Antibody Fv design against ApaG

The starting design is an antibody Fv that sits against the strands and neighbouring loops of Protein ApaG from Aromatoleum aromaticum. Every structure and binding outcome here is computed, and none is measured.

Target sequence: MSESEKYRIEVEAIAEFVPGQSDPDENRYVFAYHITLTNTGEVPAQLISRHWVITDGAGKVQEVRGLGVIGEQPMLAPGQQFSYSSGSVLETPVGTMQGSYQMAAEDGHRFDAEIPAFMLAMPRVLH

Starting design: VH: QVQLVQSGAEVKKPGASVKVSCKASGYTETEYDFHWVRQAPGQGLEWMGRIFRSRGSRKYAPRLQDRVTMTRDTSTSTVYMELSSLRSEDTAVYYCARDLMDFFEPMDVWGQGTTVTVSS VL: DVVMTQSPLSLPVTLGQPASISCKSSQSLEDKFGDNFFNWFQQRPGQSPRRLIYKASNRSSGVPDRFSGSGSGTDFTLKISRVEAEDVGVYYCMQNKQLQVTFGQGTRLEIK

Numbering is sequential along each chain, not by an antibody scheme. Binder residues are marked heavy or light, and all others belong to the target.

In CDR-H3, heavy Phe103 and Phe104 cover target Val30, Ala32, Ser86 and Gly87. In CDR-L1, light Phe33 lies across target Ile14 to Glu16 and Ala32 to His34, while light Asp31 sits near the similarly charged Glu16. CDR-L3 hydrogen-bonds to the helical Gly20 and Gln21, and heavy Asp33, Arg50 and Phe52 surround target Arg28.

One would expect the light N96T mutant to bind more weakly than the starting design, which is the first baseline. Light Asn96, in CDR-L3, has a backbone hydrogen bond to Gln21, and with threonine the complex cannot be placed reliably. A side chain branched so near the backbone may disturb the loop's shape.

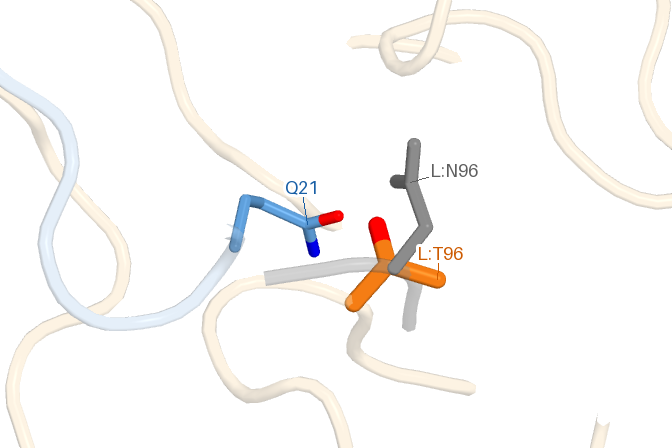
Light N96T, with the old side chain in gray, the new one in orange and target Gln21 in blue. These views use one predicted model apiece and draw its polar contacts as dashes; the text follows the consensus of the predictions, so the two can differ.

Light N96H appears to improve predicted binding and becomes the baseline. Histidine keeps the backbone bond to Gln21. Elsewhere, heavy Phe103 gains contact with Ser86 and heavy Ser57 leaves Glu26. The local contact is unchanged, so it does not explain the gain.

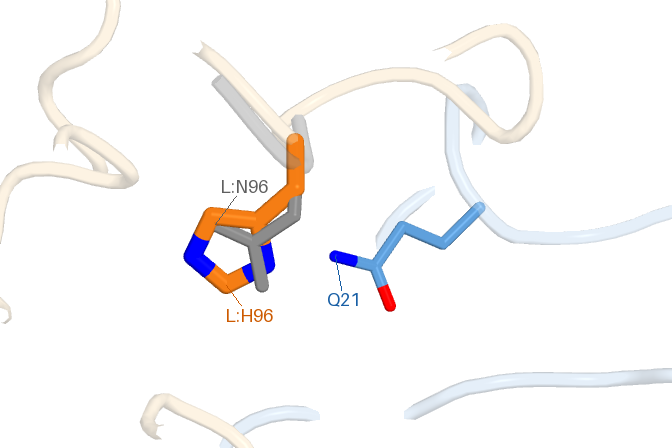
Light N96H beside target Gln21.

The mutant heavy D102Y/light F33W is predicted to be a far worse binder. Heavy Asp102 only grazes Ile70 and Ser86, whereas tyrosine lies against Val18, Gln21 and Val30. Light Trp33 keeps only Ala32 and His34 of the broad patch that phenylalanine covers. The pose shifts, and heavy Phe103 loses Gln21 and Val30. Either larger ring could be crowding the interface.

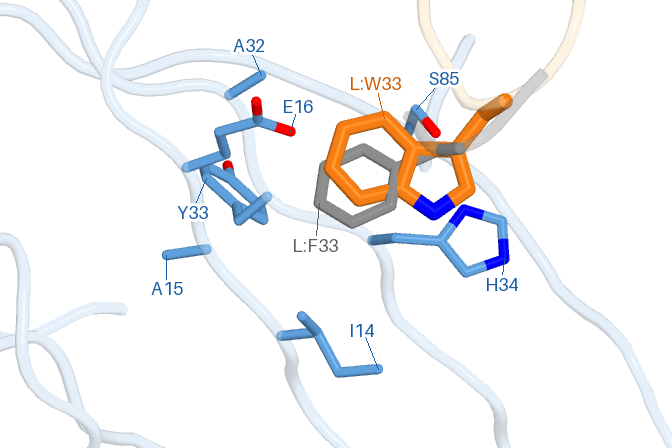
Light F33W with target Ile14, Glu16, Ala32 and His34.

Under light L99Q, the modelled interface becomes neither stronger nor weaker, and the baseline stays. Glutamine preserves this CDR-L3 position's backbone bond with Gly20 and its packing against Gln21. It adds a hydrogen bond to the Gln21 backbone but loses contact with Arg28, apparently an even trade.

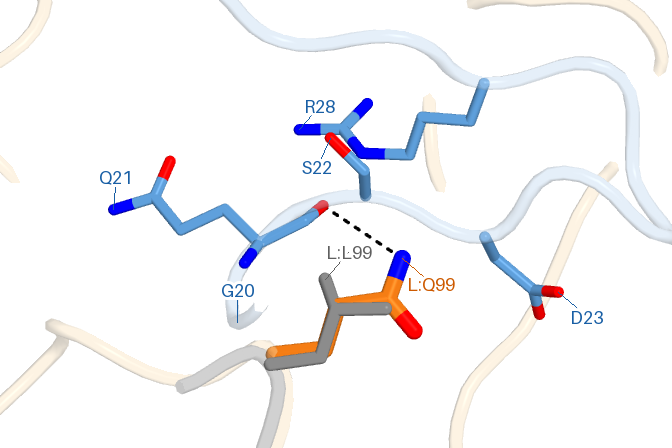
Light L99Q with target Gly20, Gln21 and Arg28.

After heavy F104L, predicted binding deteriorates sharply. The phenylalanine rests on the strand at Ser85 and Ser86, and the leucine mutant has no dependable pose. A flat ring probably covers these small residues in a way that a smaller, branched side chain cannot.

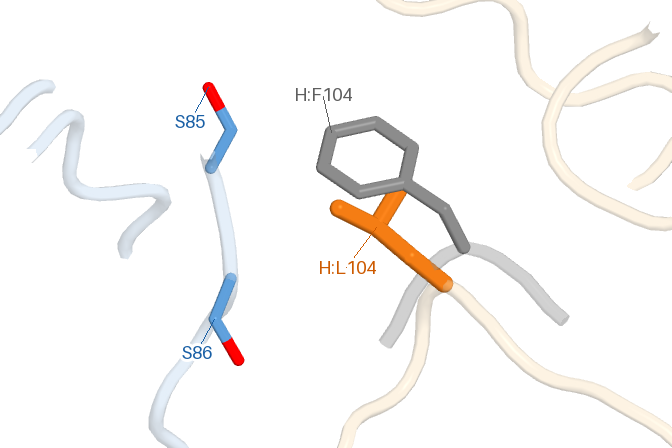
Heavy F104L with target Ser85 and Ser86.

In the predictions, heavy M101W/light D35S appears to compromise binding. Heavy Met101 in CDR-H3 has no consistent target contact, while tryptophan reaches target Arg50 and Val64. Light Ser35 keeps the hydrogen bond that aspartate makes to Ser85, and light Leu99 loses Arg28. The contacts give no clear cause, and neither substitution can be blamed alone.

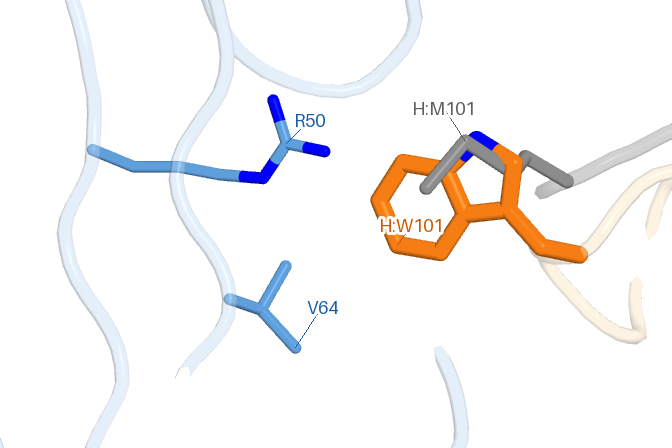
Heavy M101W with target Arg50 and Val64.

One would expect the mutant heavy F103L/light F33I/light L99I to bind more tightly, and all three substitutions enter the baseline. Heavy Leu103 still covers Val30, Ala32 and Gly87, though it gives up Gln21 and Ser86. Light Ile33 keeps the whole phenylalanine patch and adds a backbone hydrogen bond to Glu16. Light Ile99 retains Gly20 and Gln21.

Nearby, light Phe37 now meets Val18, and light Lys97 forms a backbone bond with Gln21. Compact aliphatic side chains may let the loops settle closer, but the credit belongs to the set.

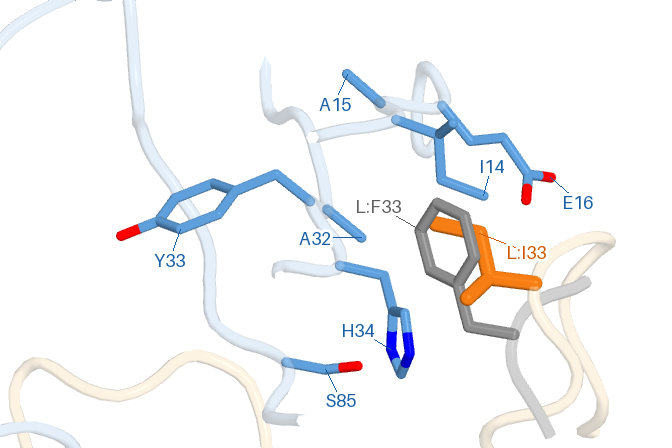
Light F33I with target Ile14 to Glu16 and Ala32 to His34.

Light F37L appears to impair predicted binding severely. The ring of light Phe37, in CDR-L1, touches Val18, and with leucine no reliable pose emerges. This baseline may depend on the ring to cover that hydrophobic residue or to support the surrounding loops.

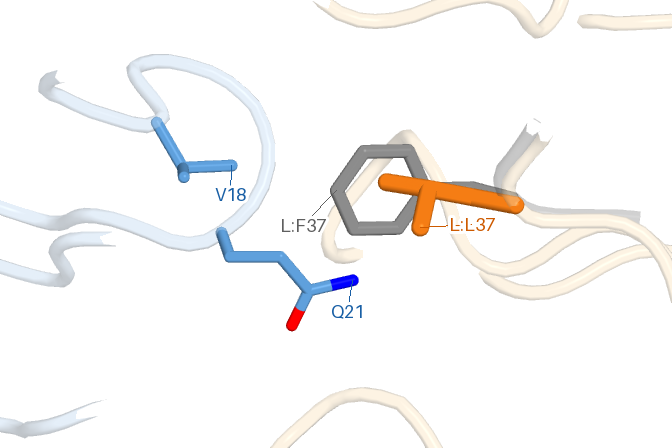
Light F37L with target Val18 and Gln21.

Heavy F52W is predicted to be a neutral change and is not kept. The larger CDR-H2 ring stays on Arg28 and extends to Val89 and Glu91. Heavy Glu29 gains a salt bridge with target Arg50, while light Lys97 loses its bond with Gln21. A wider heavy-chain footprint brings no evident benefit here.

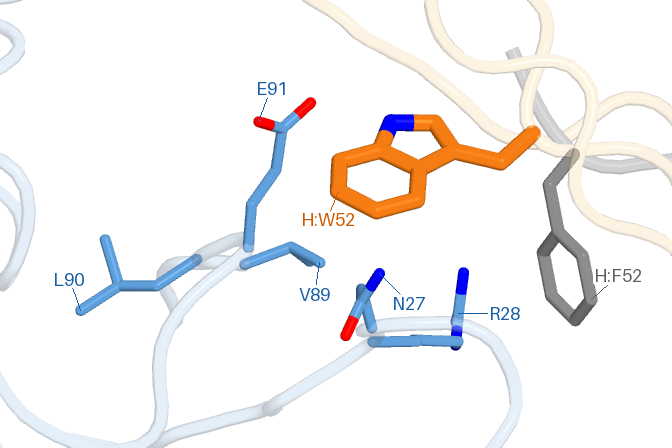
Heavy F52W with target Arg28, Val89 and Glu91.

Under light I33R, the modelled interface becomes much weaker. Arginine touches Glu16 and hydrogen-bonds to His34, but abandons Ile14, Ala15, Ala32, Tyr33 and the backbone bond to Glu16. Light Phe37 also comes off Val18. Despite the nearby acid, this patch seems to need close hydrophobic packing more than a positive charge.

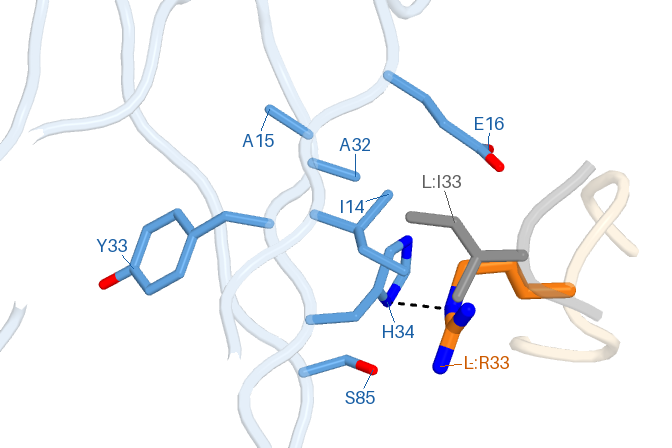
Light I33R with target Ile14, Glu16, Ala32 and His34.

After light F38L, predicted binding remains comparable, and the baseline is unchanged. Neither side chain has a lasting contact with the target. Light Gln98 gains a backbone bond to Gln21 as light Lys97 loses one, and some CDR-L1 packing on Ala32 and Val18 drops away. These indirect changes seem to be tolerated.

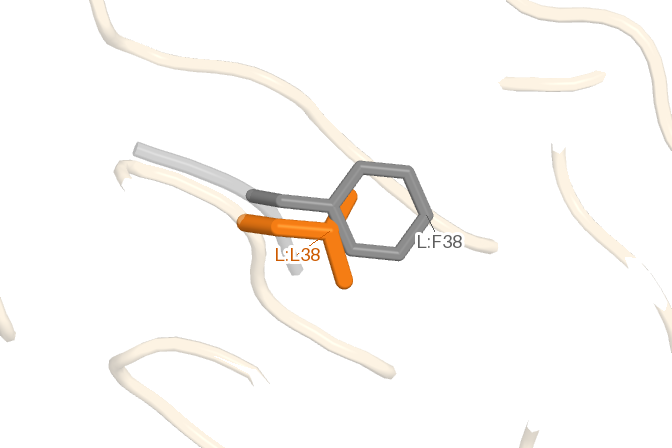
Light F38L, with no target residue close enough to be drawn.

In the predictions, heavy S54I/light Q98K/light I99L appears to compromise binding badly. Heavy Ile54 packs against Asn27 and Glu91, where serine only brushes Glu91. Light Lys98 loosens the contact that glutamine has with Gly20, and light Leu99 touches Gln21 and Arg28 but lacks the Gly20 backbone bond. CDR-H3 also loses packing on Ala32 and Ser85. Light Leu99 makes the Gly20 bond in earlier designs, so leucine alone is an unconvincing explanation.

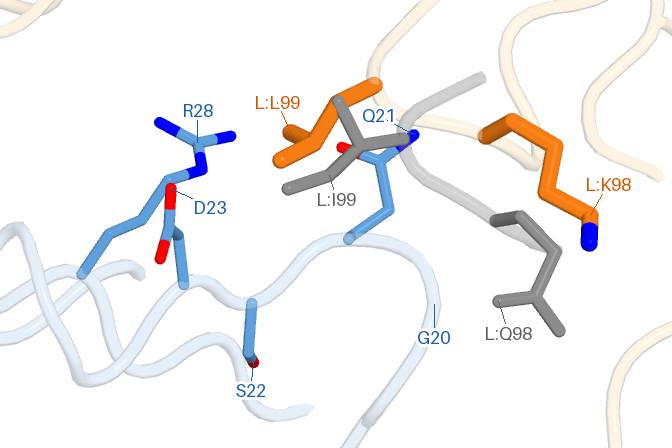
Light Q98K/I99L with target Gly20, Gln21 and Arg28.

One would expect the light D31N/K32N mutant to bind more tightly, and it becomes the baseline. Light Asn31 packs against Glu16 without the negative charge of aspartate. Light Asn32 keeps the backbone bond and packing that lysine has with Glu16, and adds another hydrogen bond to it. Relief of charge repulsion is a plausible cause, although the two substitutions arrive together.

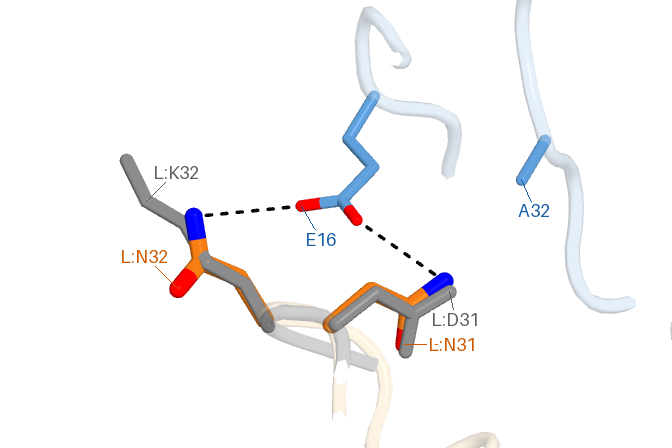
Light D31N/K32N with target Glu16 and Ala32.

Light N31L appears to improve predicted binding and is carried forward. Leucine stays against Glu16 and also reaches Val18. This hydrophobic contact seems to outweigh the packing lost elsewhere, by heavy Asp102 on Ser86 and by light Ile33 on target Glu16 and Tyr33.

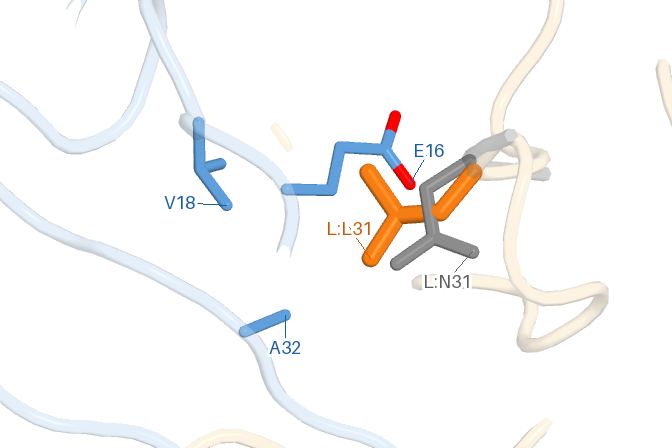
Light N31L with target Glu16, Val18 and Ala32.

Light D35I/F37L is predicted to be a neutral change, so the baseline stays. Light Ile35 replaces a hydrogen bond to Ser85 with packing, and light Leu37 loses Val18. The heavy chain gains polar contacts with Glu26, Arg28 and Glu91 but loses packing on Ala32 and Ser85.

Light F37L alone is very costly in the earlier baseline, so its effect depends on context. Light Leu31 may now cover Val18 in place of the ring, or light Ile35 may compensate.

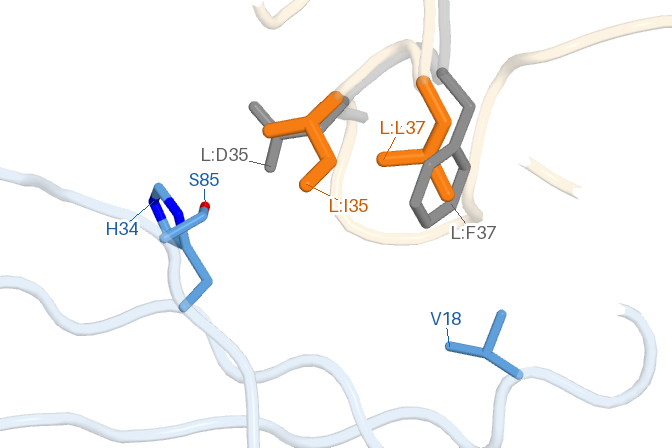
Light D35I/F37L with target Val18, His34 and Ser85.

Under light N32K, the modelled interface becomes neither stronger nor weaker, and asparagine stays. In this background both residues pack against Glu16 and make the same backbone bond to it. This suggests that the earlier gain from light D31N/K32N owes more to removing the aspartate.

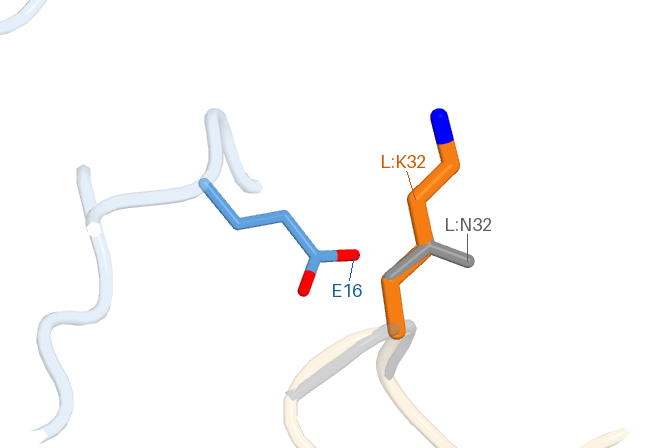
Light N32K beside target Glu16.

After heavy R50L/light L31R/light F37Y, predicted binding deteriorates greatly. In the baseline, heavy Arg50 lies near the like charge of target Arg28, light Leu31 touches Glu16 and Val18, and light Phe37 touches Val18. The mutant's pose is too uncertain to assign contacts. The charge changes look favorable on paper, but more polar groups around Val18 may spoil its packing, and no single substitution can be held responsible.

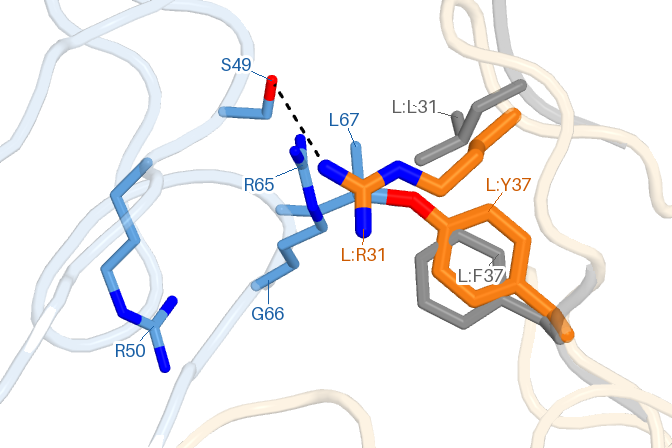
Light L31R/F37Y, with the old binder laid onto the new pose, near target Ser49, Arg50 and Arg65 to Leu67.

The best design overall is the baseline reached with light N31L. It differs from the start by heavy F103L and light D31L/K32N/F33I/N96H/L99I. It is predicted to bind far better than the starting design, and its interface is modelled with confidence.

Final design: VH: QVQLVQSGAEVKKPGASVKVSCKASGYTETEYDFHWVRQAPGQGLEWMGRIFRSRGSRKYAPRLQDRVTMTRDTSTSTVYMELSSLRSEDTAVYYCARDLMDLFEPMDVWGQGTTVTVSS VL: DVVMTQSPLSLPVTLGQPASISCKSSQSLELNIGDNFFNWFQQRPGQSPRRLIYKASNRSSGVPDRFSGSGSGTDFTLKISRVEAEDVGVYYCMQHKQIQVTFGQGTRLEIK

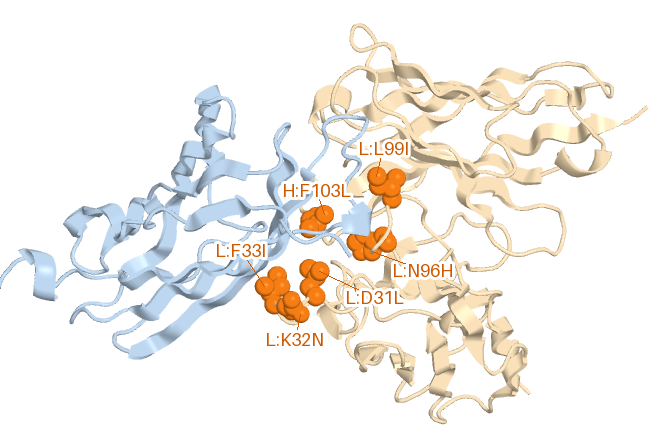
The whole final complex, with the target in pale blue, the binder in pale orange and the side chains that differ from the start as orange spheres.

Against this target, the predictions favor compact hydrophobic side chains over the strands and the adjoining loop: leucine at light 31 against Glu16 and Val18, isoleucine at light 33 against Ile14 and His34, and leucine at heavy 103 over Val30, Ala32 and Gly87. The last two are supported only as part of a combined change. The predictions also favor phenylalanine at heavy 104 over Ser85 and Ser86, and phenylalanine is the safer choice at light 37 beside Val18.

Backbone hydrogen bonds to Glu16, Gly20 and Gln21 complete the core of the modelled interface. Among the positions that make them, light 96 does best with histidine, while light 32 accepts asparagine or lysine, and light 99 accepts leucine, glutamine or isoleucine in suitable backgrounds.

The predictions disfavor an acid at light 31, arginine at light 33, threonine at light 96 and leucine at heavy 104. They also disfavor the combinations that put larger rings at light 33, heavy 101 or heavy 102. Extra heavy-chain contacts toward Val64, Val89 and Glu91 bring no predicted gain in these mutants, so preserving the central packing and backbone bonds comes first.